Side chains at the interface of a minibinder and a DUF1877 protein

A tryptophan in a loop, flanked by glycines, is the landmark of this site on the DUF1877 family protein from Xanthocytophaga flavus.

The target sequence is: MNLQLKAIKDSDIKDLIASPILIEILENELIDPEWVDVEEKYGIPREDITDYSNWQPKEKVDRLDLEGTFVSLDYLLTGRNKSRAHYPYNFLTANHRIVTEMGWGPVNVYHSEEVKEIANALESMEESILIEEFDPQLYIEQKIYPRHYKWQKDDIYSMLNQLKTITSFLKKAVNDGKGMYTLVV

The starting minibinder, 68 residues long, is: MLKFKNDMEQFIFFYQLIEDFFSETGVPLDEEGIELFLADVKRQYPDIDSEKLEKVAQTALRKKRRAQ

In silico complex, binder last:
Amino acid sequence: MNLQLKAIKDSDIKDLIASPILIEILENELIDPEWVDVEEKYGIPREDITDYSNWQPKEKVDRLDLEGTFVSLDYLLTGRNKSRAHYPYNFLTANHRIVTEMGWGPVNVYHSEEVKEIANALESMEESILIEEFDPQLYIEQKIYPRHYKWQKDDIYSMLNQLKTITSFLKKAVNDGKGMYTLVV
Amino acid sequence: MLKFKNDMEQFIFFYQLIEDFFSETGVPLDEEGIELFLADVKRQYPDIDSEKLEKVAQTALRKKRRAQ
């Protein structure tokens, strides 16, 4: 299980909202007969699908792979402090603007301004507070993925580094005029 | 009683069930293994959404086949 964050030009986000079939093109799913009948899913005649198959994003789509660690990070951000159990802190797992479903679940899209809100929220968090809030015994008791992992206090430092990597990715996306879409593969 | 905040929380739970079953039992991830898995989970959680759970398990099988 891998949560992917994909930074795409903000002007392309408008197109993804208007024509969710473009997510299938971005993810190379138009040719997979085992999973979805694209005509039925999007209500588009097969002869019109060719019009979409030539579409390309305006610039390179940047990718950050979180693997399964998004589950443990989400619990750190939202699970211990109910004042943070809302947008923008819950972005790793919460519904936001769902444009389609693919593979394992919803595909959410975020405008560049929304990416900025998330990045600012992550950047504003004090590391010392997160270190104090991290309780490895609670992770074990709540069976936070991966559920048999023997969580230890020192695991917090790798989680903080992952949050820094996410924050840097989001800030770069904002600087590049990019929003993002998210999916689990 | 199974209750999820949203589809992502449900997916994470289903994914953990799949990983645990196939890793702990040594049953191969294939069509027959998925049938055994679904029967085992339904015994533990009679009110589980078996249709969604099967879709998640079939996605896992498809990903395994693509990696081969």

The binder's first and third helices meet at that tryptophan, the target's Trp104. The first also reaches the target's Met1, Tyr145 and Arg147, and the third its Glu29, Asp32 and Trp35. Every structure and outcome here is a computed prediction, with nothing measured in a laboratory. All substitutions are in the binder, and each trial starts from the best design so far.

1. What does K52H do, when the binder's Lys52, in the third helix, has no lasting contact with the target? Predicted binding is essentially unchanged, and the starting design stays. Histidine finds no partner either, which probably explains the indifference.

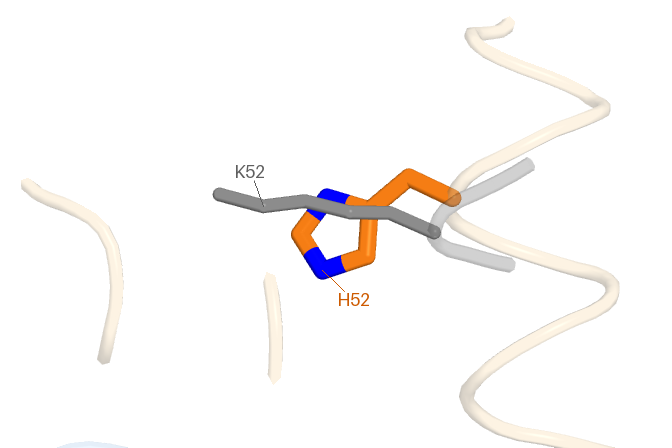
K52H is shown with the old side chain gray and the new one orange, while target residues, blue in other close-ups, are too distant to appear. Here and below, any dashes link polar atoms that lie close in one sampled model; some don't hold up in repeat predictions, and the text doesn't count them.

2. What about F11Y, I12V, L17E and Q58R together? In the binder's first helix, Phe11 rests against target Met1, Trp104 and Val184, and Ile12 against target Met1, Phe70 and Val71; binder Leu17 and Gln58 have no regular partners. Predicted binding is improved, and all four are carried forward. Tyr11 hydrogen-bonds to target Glu101 and lies along Trp104, Gly105 and Pro106, while Glu17 forms a salt bridge with target Arg147. Val12 keeps the isoleucine's partners and Arg58 stays free, so the new polar pairs are plausible causes, though neither is isolated.

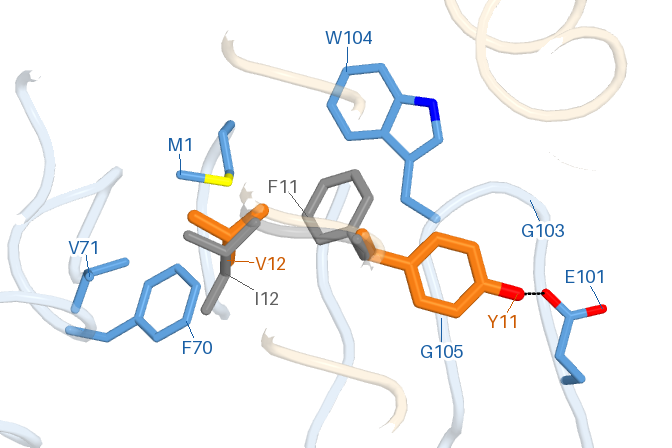
F11Y and I12V are shown with target Met1, Phe70, Val71, Glu101 and Trp104.

3. How does V12A fare, given that binder Val12 touches target Met1, Phe70 and Val71? It is inferior by the score, so valine stays. Alanine reaches only Met1, and its lone methyl group seems too small to cover this hydrophobic patch.

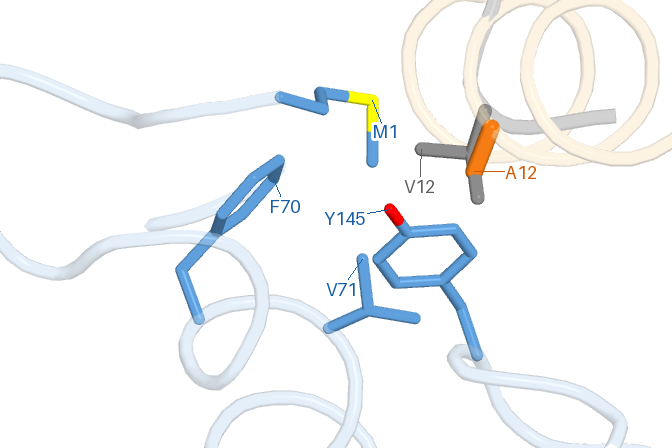
V12A is shown with target Met1, Phe70, Val71 and Tyr145.

4. What follows from E17Y and A60V, where binder Glu17 pairs with target Arg147 and binder Ala60 grazes target Trp104? The pair is predicted to impair binding and is dropped. Val60 now presses on Trp104, but Tyr17 has no partner, and binder Tyr11 trades target Glu101, Gly105 and Pro106 for Met1 and Val184. The lost polar bonds may outweigh the added packing.

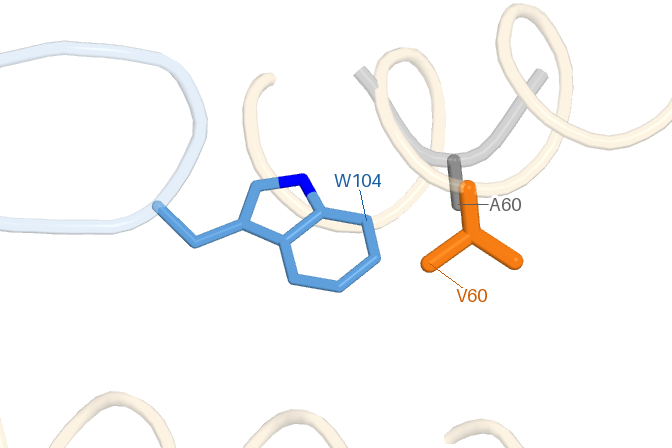
A60V is shown beside target Trp104.

5. What do Y11I, V12W, Y15I and V56M bring? Binder Tyr11 bonds to target Glu101, Val12 covers the hydrophobic patch, and Val56 brushes target Gly103 and Trp104. Binder Tyr15 bonds to the backbone of target Met1 and lies against Met1, Trp104 and Tyr145. Predicted binding is greatly reduced, and none is kept. Ile11, Ile15 and Met56 all touch target Trp104, and Trp12 meets target Met1, Val71 and Tyr145. Both tyrosine hydrogen bonds are gone, however, and nonpolar contact apparently fails to make up for them.

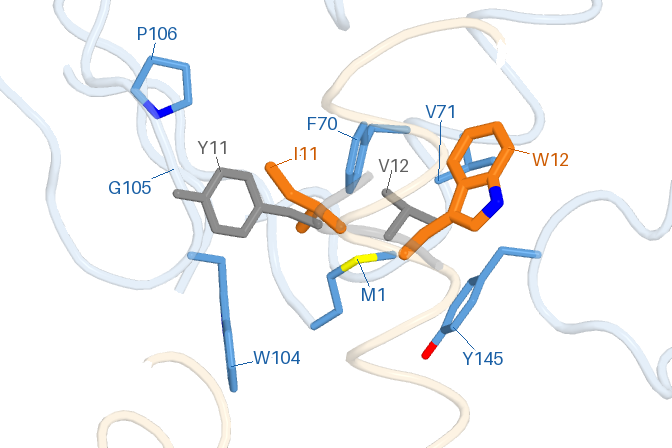
V12W and Y11I are shown with target Met1, Val71, Trp104 and Tyr145.

6. How does the target receive K5R, Y15E, K63E and R66D? Besides Tyr15 at target Met1, these replace binder Lys5, paired with target Asp74; Lys63, against target Trp35 and Trp104; and Arg66, paired with target Glu29 and Asp32. The design is inferior by the score and is set aside. The binder shifts, Glu15 touches only Met1, the other new residues lose their footing, and Tyr11 lets go of target Glu101. Placing acids near an acidic patch probably contributes.

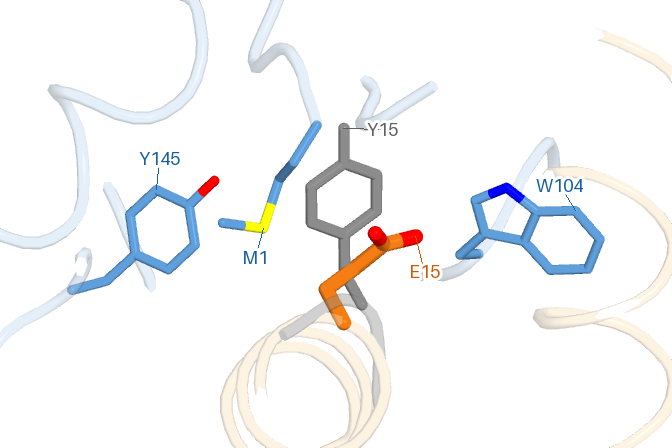
Y15E is shown with target Met1, Trp104 and Tyr145.

7. What happens with D7Q, Y15R, T59L and R62M? Binder Asp7 skims target Asn95, Tyr15 lies among target Met1, Trp104 and Tyr145, Thr59 touches target Gly103 and Trp104, and Arg62 leans on target Trp35. Predicted binding is reduced, and the set is discarded. Gln7 bonds to target Glu101 while Tyr11 loses that bond. Arg15 bonds to the backbone of target Val185, but neither it nor Leu59 holds Trp104, so the new bonds may come at the cost of more useful contacts.

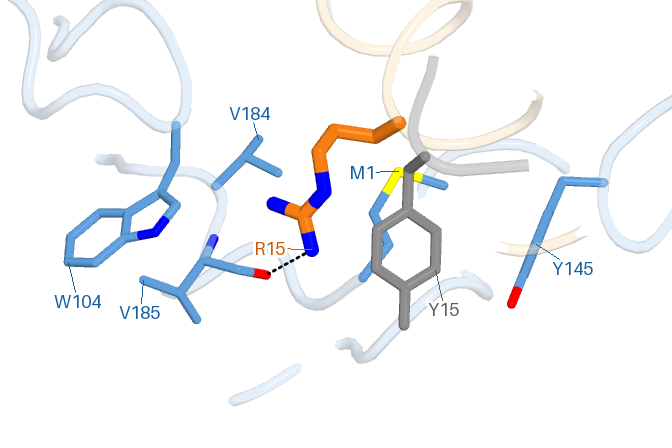
Y15R is shown with target Met1, Trp104, Tyr145 and Val185.

8. What does D7V do alone, at the start of the first helix, where the aspartate only skims target Asn95? It is predicted to improve binding and is carried forward. Val7 makes a backbone hydrogen bond with Asn95 and nestles against target Ile98 and Pro106. Salt bridges also appear from binder Lys52 to target Glu101 and from binder Arg62 to target Glu29 and Asp32. A small hydrophobic group likely suits this spot better than a negative charge near Glu101.

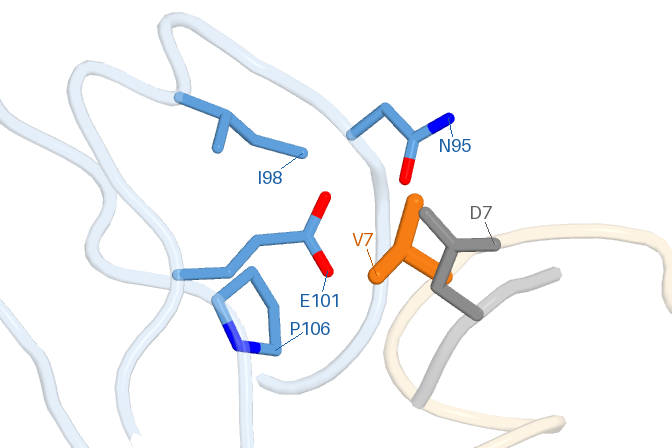
D7V is shown with target Asn95, Ile98, Glu101 and Pro106.

9. What comes of V7T, K42R, K52H and R66A? Binder Val7 sits on target Ile98 and Pro106, Lys42 in the second helix has no partner, and Lys52 and Arg66 pair with target acids. The result is far inferior by the score and is not kept. Thr7 and His52 scarcely reach the target, Ala66 makes no lasting contact, and Tyr11 loses target Glu101. Losing packing and salt bridges together probably loosens both contacting helices.

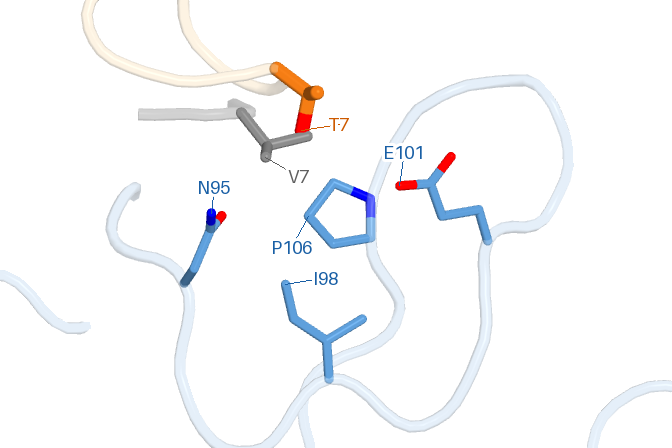
V7T is shown with target Asn95, Ile98, Glu101 and Pro106.

10. Does side-chain length matter in E17D, where binder Glu17 pairs with target Arg147? Predicted binding is reduced, so glutamate stays. Asp17 keeps the salt bridge, and binder Gln16 gains a bond to the backbone of that arginine, so the contacts do not explain the decline.

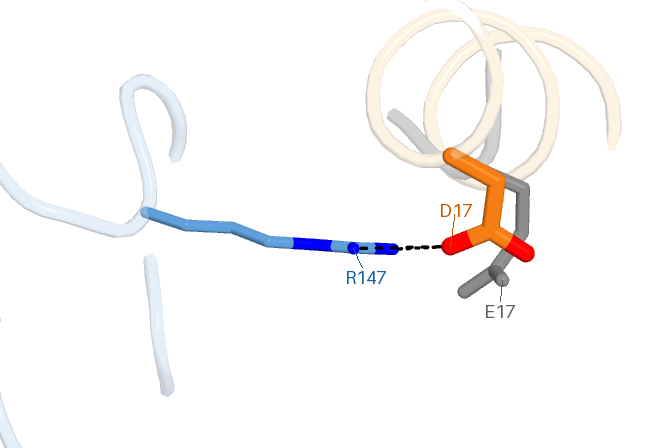
E17D is shown beside target Arg147.

11. What is the effect of E51K and K55Q in the third helix, where binder Glu51 has no partner and binder Lys55 lies near target Lys41? The pair is superior by the score and joins the best design so far. Lys51 stays free, Gln55 grazes target Met102 and Gly103, and binder Val56 gains packing and a backbone hydrogen bond with target Trp104. Relieving repulsion between the lysines may let the helix settle, though the two substitutions are not tested apart.

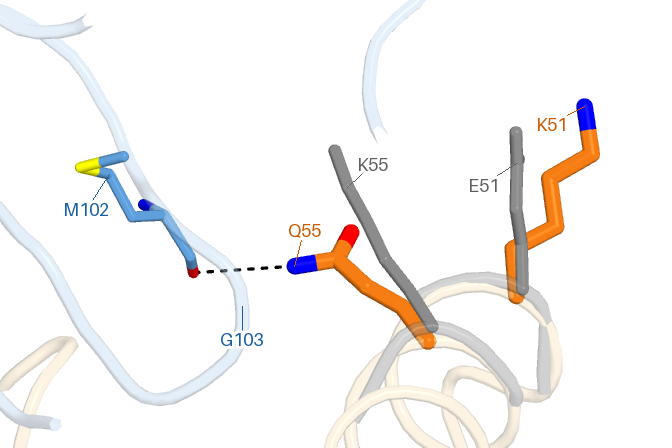
K55Q and E51K are shown with target Met102 and Gly103.

12. Where do V7S, Y11M, Q16E and E19F lead? Binder Val7 and Tyr11 hold the target's stretch from Asn95 to Pro106, Gln16 touches target Tyr145 and Arg147, and Glu19 bonds to that same tyrosine. Predicted binding is sharply reduced, and all four are dropped. Glu16 stays engaged, but Ser7 hardly reaches Asn95, Phe19 has no partner, and Met11 touches target Met1 and Trp104 with no bond to Glu101. A weakened hold on that stretch is a likely cause.

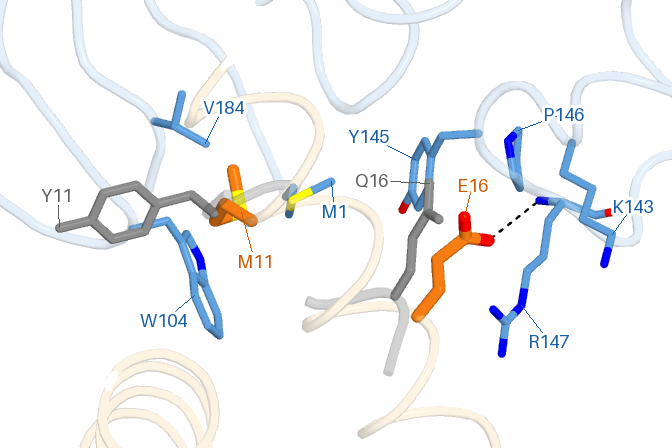
Y11M and Q16E are shown with target Met1, Trp104, Tyr145 and Arg147.

13. What does K52R change, now that binder Lys52 pairs with target Glu101? The two designs are about level by the score, and lysine stays. Arg52 keeps the salt bridge and binder Gln55 adds a bond to the backbone of target Gly103; either positive side chain seems to serve.

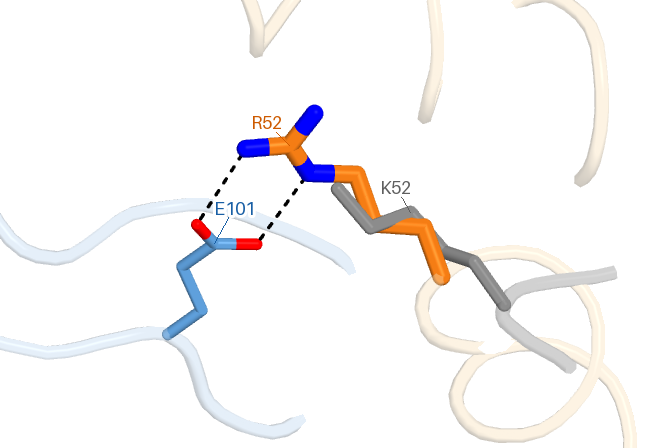
K52R is shown beside target Glu101.

14. And what does K52N change at that same pairing with target Glu101? It is predicted to impair binding severely and is rejected. Asn52 has no partner, and binder Val7 loses its hold on target Asn95 and Ile98. The salt bridge appears to support neighboring contacts, which would explain why replacing this lysine costs nothing in the first trial, before the bridge exists.

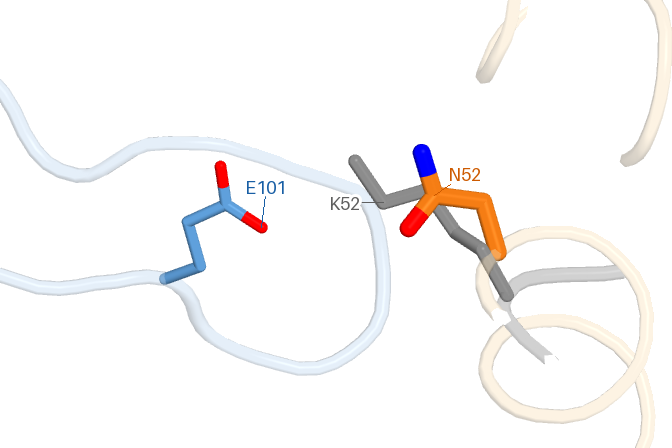
K52N is shown beside target Glu101.

15. How do Y11R, F13T, Q55R and R66K fare? Binder Tyr11 bonds to target Glu101, Phe13 grazes target Arg147, Gln55 brushes target Met102 and Gly103, and Arg66 pairs with target Glu29 and Asp32. The design is far inferior by the score and is abandoned. The binder cannot be placed reliably, so there are no new contacts to interpret and no single substitution to blame.

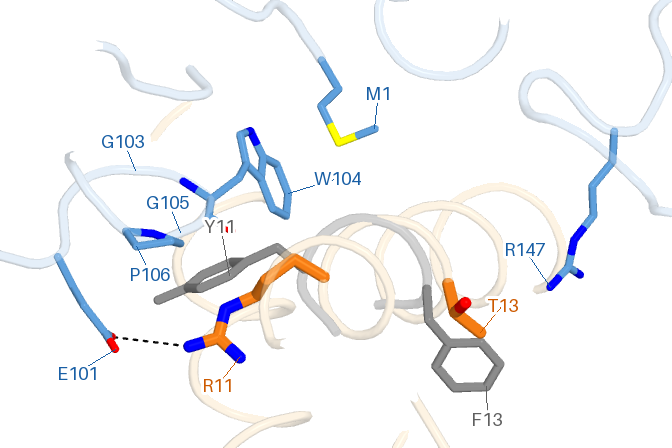
Y11R and F13T are shown with target Glu101, Trp104, Pro106 and Arg147.

16. What if V7T, K52H and R66A come with L38K? Binder Leu38, in the second helix, has no partner, while Val7 touches target Asn95, Ile98 and Pro106, and binder Lys52 and Arg66 hold their salt bridges. Predicted binding is reduced, and nothing is kept. Thr7 retains Asn95 and Pro106 but misses Ile98, His52 hydrogen-bonds to target Glu101, and Lys38 and Ala66 are unengaged. The surviving bonds may be why the loss is milder than in the ninth trial.

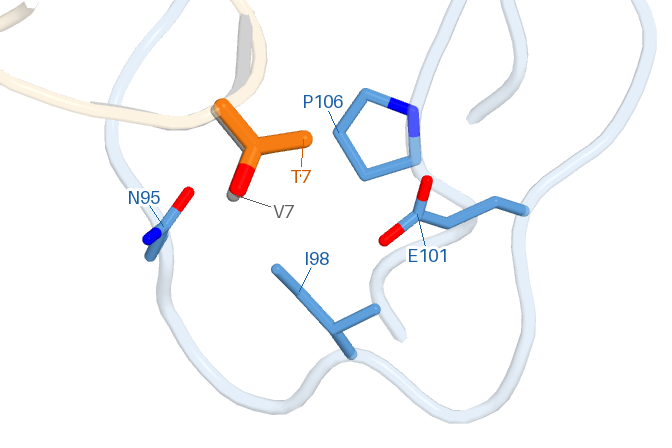
V7T is shown among target Asn95, Ile98, Glu101 and Pro106.

17. What results from Y11F and R62K, where binder Tyr11 bonds to target Glu101, and binder Arg62 pairs with target Glu29 and leans on Trp35? Predicted binding is greatly reduced, and both are dropped. Phe11 returns to target Met1, Trp104 and Val184, Lys62 keeps only Trp35, and binder Val7 and Val56 lose their backbone bonds. The tyrosine hydroxyl probably helps seat the helix, although the lost salt bridge may share the blame.

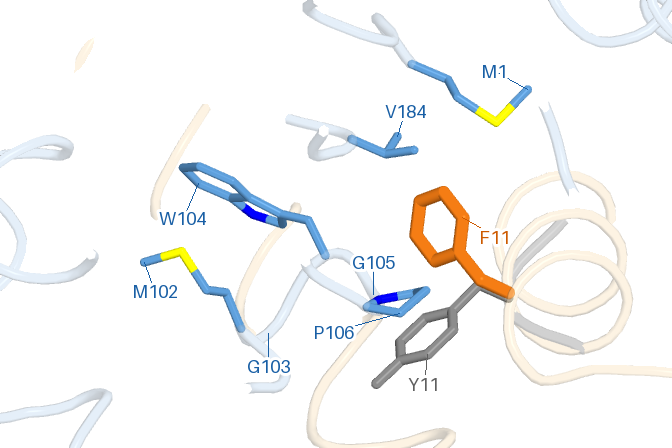
Y11F is shown with target Met1, Trp104, Pro106 and Val184.

The best design overall comes from the eleventh trial and carries D7V, F11Y, I12V, L17E, E51K, K55Q and Q58R. It is far superior to the start by the score, and its interface is predicted with confidence.

Its sequence is: MLKFKNVMEQYVFFYQEIEDFFSETGVPLDEEGIELFLADVKRQYPDIDSKKLEQVARTALRKKRRAQ

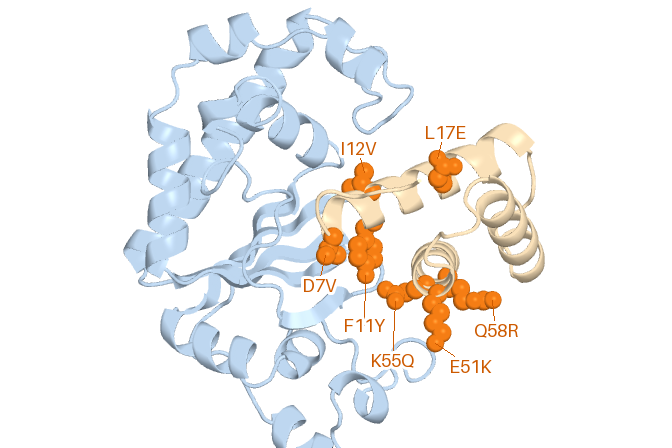
The final complex is shown with the target pale blue, the binder pale orange and the side chains that differ from the start as orange spheres.

What, then, does this target want? In the binder's first helix, the predictions favor valine at position 7 against target Ile98 and Pro106, tyrosine at 11 bonded to target Glu101, and a hydrophobic side chain the size of valine at 12, by target Met1 and Val71. They also favor keeping tyrosine at 15 among target Met1, Trp104 and Tyr145, and glutamate at 17 facing target Arg147, although the evidence for both tyrosines comes from combined substitutions.

In the third helix, they favor lysine or arginine at 52 for target Glu101 and, less certainly, a neutral residue at 55 and arginines at 62 and 66 for target Glu29 and Asp32, with binder Val56, Thr59 and Lys63 lying against target Trp104. They disfavor alanine at 12, aspartate at 7 or 17, removing positive charges that face the target's acids, and giving up the tyrosines' hydrogen bonds for hydrophobic contact alone.